Side-chain replacements in a minibinder for an acyl-CoA thioesterase

The target is an acyl-CoA thioesterase from an unclassified Sarcina.

Target sequence: MIEEEMMLKETVIQKANAFSAYNHIEMTVVKKDYAEVRLELVPESMNFRGTVHGGAYFTMADMCSGIVCRTDGRSYATQHASVEYLRAADGGVLTGRGRVIHRGRTSCVVEVRITTEEDKLVFIGTFQFACIGDKTKMVLPH

Starting binder sequence: MEPDEVELVYKNRYGEPRKMTVYKEDAEAVANGKVDGAKHLAEALMFNGLSSKEIMKVLKKALA

Folding the sequences together gives this model.
Amino acid sequence: MIEEEMMLKETVIQKANAFSAYNHIEMTVVKKDYAEVRLELVPESMNFRGTVHGGAYFTMADMCSGIVCRTDGRSYATQHASVEYLRAADGGVLTGRGRVIHRGRTSCVVEVRITTEEDKLVFIGTFQFACIGDKTKMVLPH
Amino acid sequence: MEPDEVELVYKNRYGEPRKMTVYKEDAEAVANGKVDGAKHLAEALMFNGLSSKEIMKVLKKALA
């Protein structure tokens, strides 16, 4: 049981070629309950068929949704994600748009849509978070 | 751009100029050290590769 669960987590991580895409993901809009993210596609974002690796979509959506859910100042852990890979893409820039669709006392649900430069929908995901704590302090130099 | 928003201009980790649109109130909070209500902004800028020093420079320039 424990060994199988660890192997499943390892398999998910190994399937995500998104680590190389991680360095090309940037947040472009950050507001209460809403954010936008861009991914500049590079050869490392692609699978062996020359289209965007599903892990690249997931990584940009996961990062976007994580920032969006924390815009109320609380701490969250991901509980679930449901994703649909709708179209292949083979270059250019992807835009992800994340929006809170439900925020309760103990939970937050974020929907992320990813589109091409031609505004074609390539991915949609729903990310469910559990609130694990109230606001925490952050210190930055002045 | 909406009147309650501000555009942050920064260089990404590859030296390319980039922009991020945020609420002015959040930018002011982080710039004044009142980060607790706007940690998501600091986290987003750190995700984009900015250090704490770079974040403060970018925010002060945008709010000047």

All structures and binding effects described here are computed predictions, and none has been measured.

1. Replacing binder His40 with Phe makes predicted binding much stronger. Position 40 lies in the binder's second helix, where histidine rests against target Thr71. Phenylalanine keeps that contact and also reaches target Val30, so the larger, nonpolar ring probably covers this patch better. The gain comes although binder Tyr23 loses contact with target Lys32, and binder Ala44 with target Met27. This variant becomes the baseline.

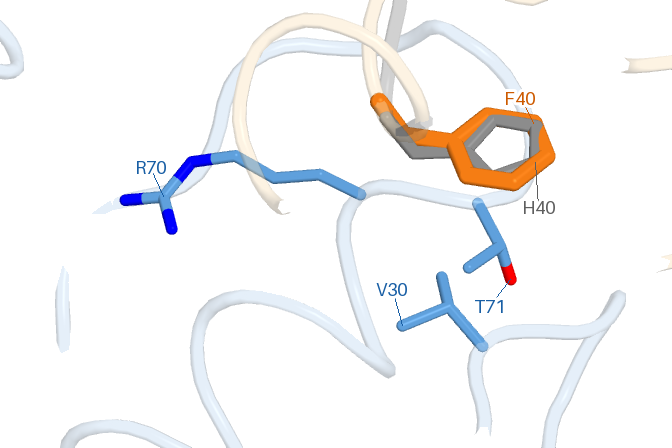
His40 to Phe, with the old binder overlaid on the new pose, showing the old side chain in gray, the new one in orange and target Val30, Arg70 and Thr71 in blue. Each close-up shows one of several predicted models, with close polar atoms joined by dashes; the description keeps to bonds found in a majority of the models.

2. With Lys39 to Ala, also in the binder's second helix, predicted affinity is about the same. Lysine touches target Met138 but sits near the like charge of target Lys9. Alanine removes that charge and contacts target Thr136 and Met138. The long basic side chain appears dispensable, and the baseline is retained.

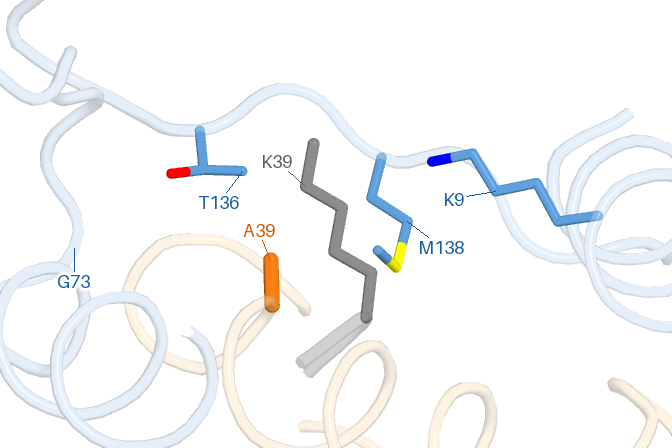
Lys39 to Ala, with target Lys9, Gly73, Thr136 and Met138.

3. Val22 to Ala, in the binder's second strand, leaves computed binding essentially unchanged. Both side chains only graze target Val30 and Lys31, so trimming the valine presumably costs little contact surface. The replacement is not kept.

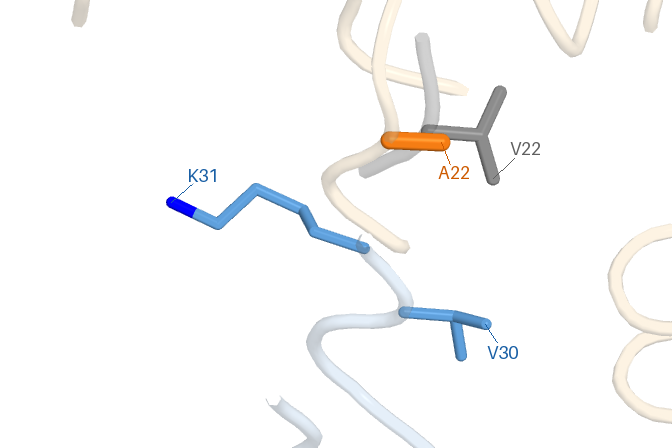
Val22 to Ala, with target Val30 and Lys31.

4. Glu5 to Trp in the binder's first strand, together with Met20 to Val in the second, is expected to reduce affinity greatly. Glutamate forms a salt bridge with target Lys31, whereas tryptophan finds no stable partner. Methionine spans target Met27, Thr28 and Val30, of which the shorter valine reaches only Thr28. Either loss could account for the decline, and neither replacement is kept.

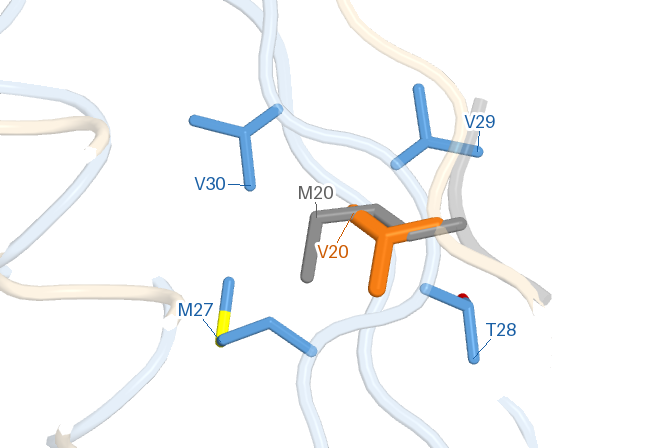
Met20 to Val, with target Met27, Thr28, Val29 and Val30.

5. Ser51 to Arg in a binder loop and Ser52 to Phe in the third helix together leave predicted affinity at about the same level. Arginine lies against target Glu10, which the serine hardly reaches. Phenylalanine adds contact with target Glu3 and retains the backbone hydrogen bond to target Glu10, but lacks the hydroxyl for the side-chain bond. Added packing may offset the lost bond. The baseline stands.

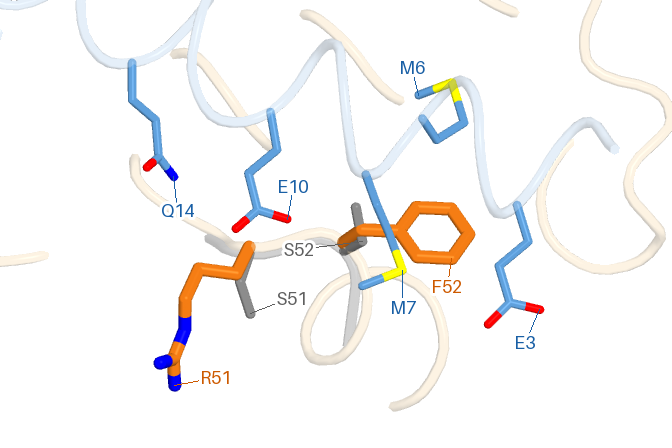
Ser51 to Arg and Ser52 to Phe, with target Glu3, Met6, Met7, Glu10 and Gln14.

6. With Tyr23 to Leu in the binder's second strand and Phe47 to Ile in its second helix, computed binding goes up. Leucine contacts target Lys31 and Lys32, where tyrosine contacts only the former. Isoleucine gives up target Ile25 but stays against the nonpolar side chains of target Met27, Met63 and Ile67. Elsewhere, binder Tyr10 gains a hydrogen bond to target Glu26, and binder Phe40 reaches target Arg70. The smaller aliphatic residues may let the surfaces settle together, although their separate effects are unknown. Both enter the baseline.

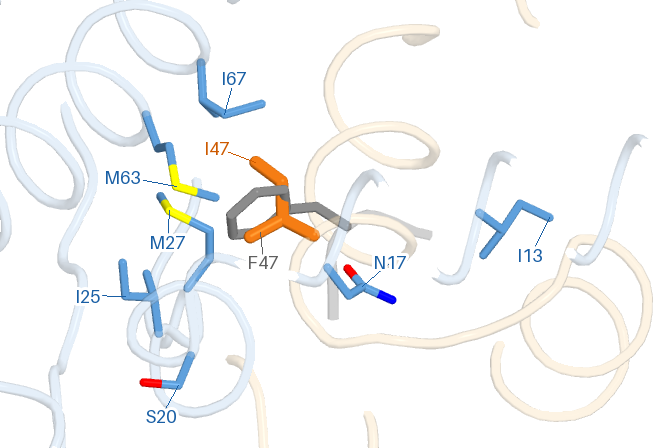
Phe47 to Ile, with nearby target residues including Ile25, Met27, Met63 and Ile67.

7. Val22 to Glu combined with Ala44 to Lys makes predicted binding much weaker. The variant cannot be placed reliably on the target, so its contacts are unknown. In the baseline, Ala44 of the binder's second helix sits against target Met27 and Ile67, a nonpolar site likely to suit a long, charged side chain poorly. The new charge at binder position 22 may also contribute. Both replacements are discarded.

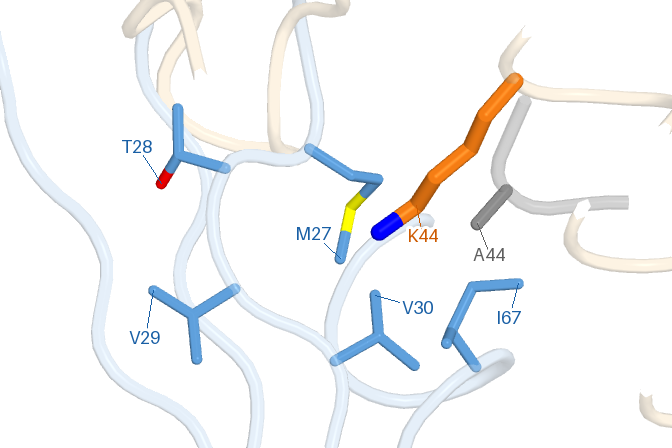
Ala44 to Lys, with the variant overlaid on the baseline pose beside target Met27, Thr28, Val29, Val30 and Ile67.

8. After Glu5 to Leu and Glu43 to Gln, predicted affinity is much lower. Leucine cannot form the salt bridge to target Lys31 and makes no lasting contact. At position 43, in the binder's second helix, both glutamate and glutamine only brush target Ile67 and Arg70. The lost bridge is the more visible cause, but removing a negative charge near target Arg70 could matter too. The baseline is unchanged.

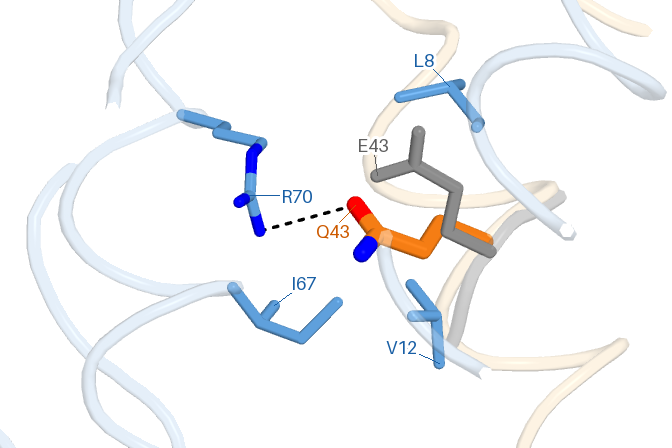
Glu43 to Gln, with target Leu8, Val12, Ile67 and Arg70.

9. When Glu5 to Tyr is paired with Glu43 to Asp, computed binding goes down. Tyrosine still lies against target Lys31 but offers it no opposite charge. Aspartate forms a salt bridge with target Arg70, which the baseline glutamate scarcely contacts. The new bridge apparently does not make up for the lost one, and the pair is not kept.

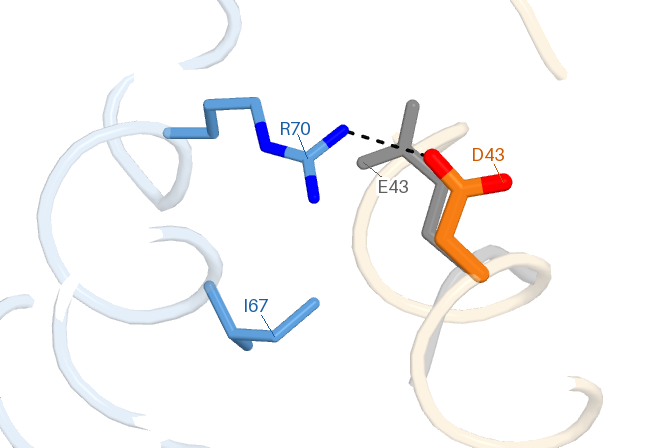
Glu43 to Asp, with target Ile67 and Arg70.

10. Thr21 to Ile, Ala42 to Val and Glu43 to Asp are together expected to enhance affinity. In the binder's second strand, isoleucine preserves threonine's backbone hydrogen bonds to target Thr28 and Val30 and its contact with target Val29. In the second helix, valine just reaches target Met6, where alanine has no regular partner. Aspartate now forms salt bridges with both target Lys9 and Arg70, this time with binder Glu5 intact. That charge pairing is a plausible source of the gain, but no variant isolates it. All three replacements join the baseline.

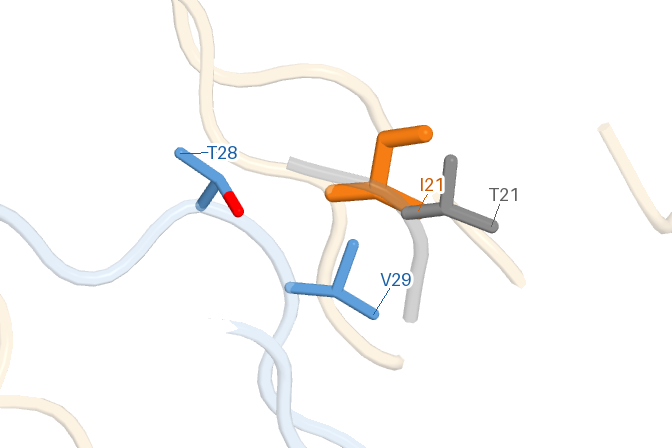
Thr21 to Ile, with target Thr28 and Val29.

11. Tyr14 to Arg, Lys39 to Pro and Ile47 to Met produce no appreciable change in predicted binding. In the loop between the binder's strands, tyrosine contacts target His24 and bonds to the backbone of target Ala21. Arginine bonds instead to target Asn23 and His24 and adds a salt bridge with target Glu26. Proline removes a positive charge near target Lys9 and Arg70, while methionine, like isoleucine, contacts target Met63 and Ile67. Proline's usual cost to a helix may cancel the apparent gains. None is carried forward.

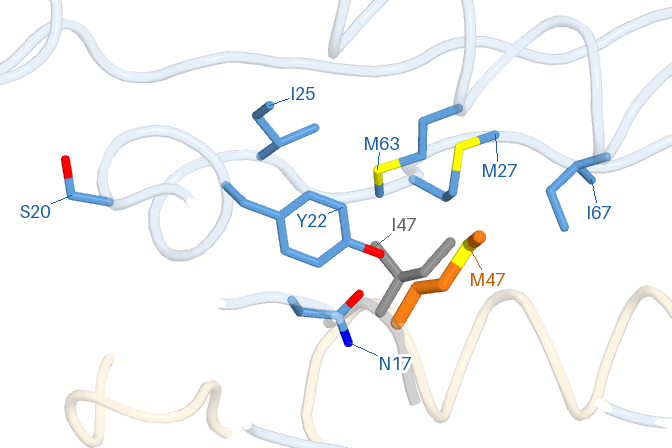
Ile47 to Met, with nearby target residues including Met27, Met63 and Ile67.

12. With Asn12 to His, Tyr14 to Trp and Arg18 to Ile, computed binding goes down sharply. No dependable bound arrangement emerges. In the baseline, Asn12 on the binder's first strand hydrogen-bonds to target Glu26, and Arg18 on the second forms salt bridges with target Glu26 and Glu40. Isoleucine cannot pair with these acids, and the two bulkier rings may disturb the neighboring contacts, but the effects cannot be separated. The baseline is retained.

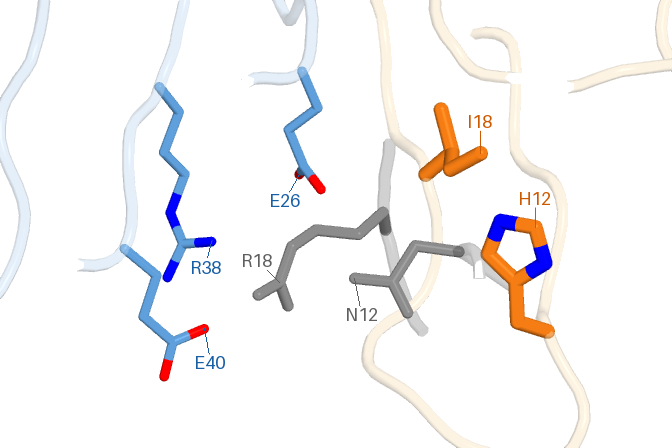
Arg18 to Ile and Asn12 to His, with target Glu26, Arg38 and Glu40.

13. Glu5 to Lys alone gives a much lower predicted affinity. The binder no longer has a well-defined position on the target. The replacement puts a positive charge where glutamate pairs with target Lys31, probably turning attraction into repulsion. Together with the declines in variants carrying Trp, Leu or Tyr here, this suggests that the negative charge matters. Glu5 stays.

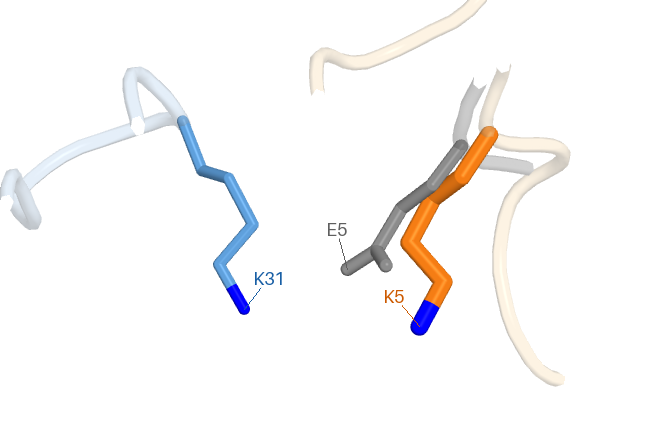
Glu5 to Lys, with the variant overlaid on the baseline pose beside target Lys31.

14. Tyr14 to Leu with Val22 to Trp makes predicted binding weaker. Leucine loses the hydrogen bond to the backbone of target Ala21 and most of the contact with target His24. Tryptophan, despite its size, only skims target Val30, as valine does. The binder shifts, and its Leu23 and Asp26 both lose contact with target Lys32. Either a looser loop or the added bulk could drive this movement. Neither replacement is kept.

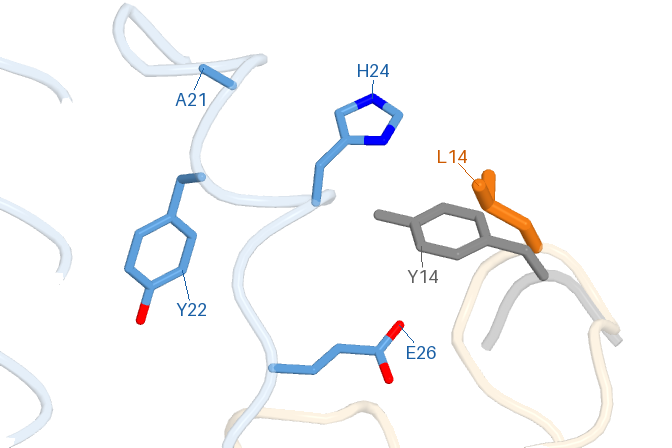
Tyr14 to Leu, with target Ala21, Tyr22, His24 and Glu26.

15. For Glu16 to His with Ser51 to Thr, predicted affinity is comparable to the baseline. Glutamate, in the binder's second strand, lies near the like charges of target Glu26 and Glu40, while histidine makes no consistent contact. Threonine only brushes target Glu10 and Gln14. Any relief of repulsion may be offset by lost packing of binder Met46 on target Glu10 and binder Ser52 on target Met6. The baseline stands.

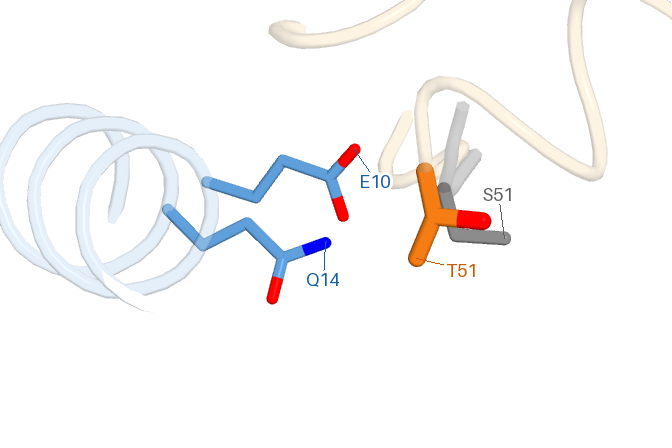
Ser51 to Thr, with target Glu10 and Gln14.

16. The combination of Arg13 to Met, Lys39 to Glu and Asn48 to Arg is expected to reduce affinity greatly. Asn48, in the binder's second helix, contacts target Glu26 and hydrogen-bonds to the backbone of target Met27. Arginine bonds instead to target Ser20 and the backbone of target Ile25, and the binder shifts. Its loop residue 13 moves from target Ala21 to Asn17, and its Glu39 finds no stable partner. The long arginine may displace the binder, though the other replacements could share responsibility. All three are discarded.

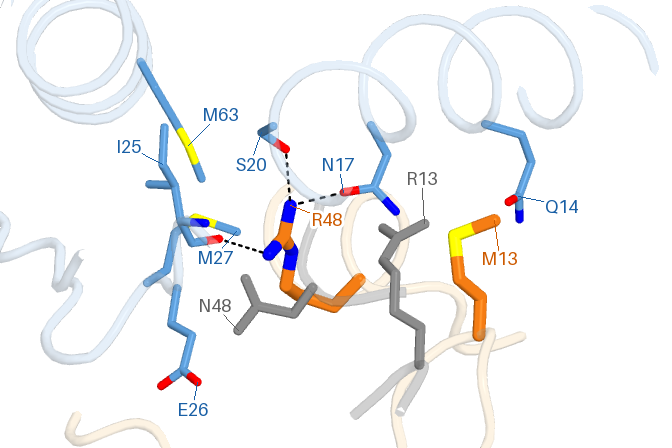
Asn48 to Arg and Arg13 to Met, with target residues including Asn17, Ser20, Ile25, Glu26 and Met27.

The best design overall is the baseline from trial 10, which carries Thr21 to Ile, Tyr23 to Leu, His40 to Phe, Ala42 to Val, Glu43 to Asp and Phe47 to Ile. Its predicted binding is much stronger than that of the starting design, and its interface is modelled with confidence.

Final binder sequence: MEPDEVELVYKNRYGEPRKMIVLKEDAEAVANGKVDGAKFLVDALMINGLSSKEIMKVLKKALA

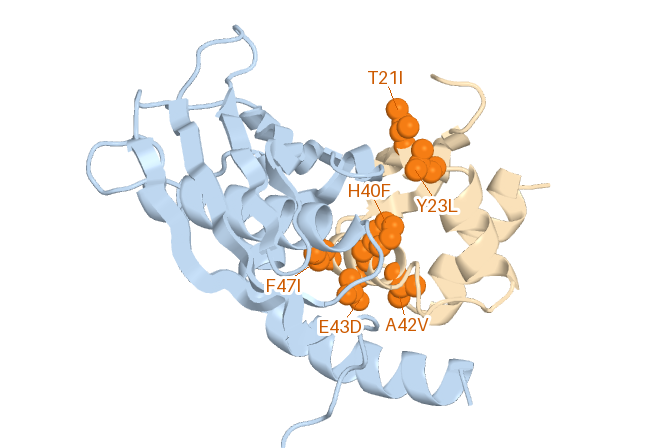
The final complex, with the target in pale blue, the binder in pale orange and side chains that differ from the start as orange spheres.

The predictions favor a binder that pairs its backbone at position 21 with target Thr28 and Val30 and covers the neighboring surface with nonpolar side chains. Binder Phe40, against target Val30 and Thr71, is the only replacement shown to help on its own. The favored arrangement also has a long nonpolar residue at binder position 20, leucine at 23, a small residue at 44 and a hydrophobic one at 47, facing target Met63 and Ile67.

Around this core, the predictions favor complementary charges: binder Glu5 for target Lys31, binder Asp43 for target Lys9 and Arg70, and binder Arg18 for target Glu26 and Glu40. Hydrogen-bonding side chains at binder positions 12, 14 and 48 complete the interface, while positions 16, 39, 51 and 52 appear more tolerant. The clearest change to avoid is charge reversal at binder position 5. On the evidence of combined replacements only, the predictions also disfavor an uncharged residue there, a shorter side chain at 20, a long basic one at 44 or 48, and loss of the polar partners of target Glu26.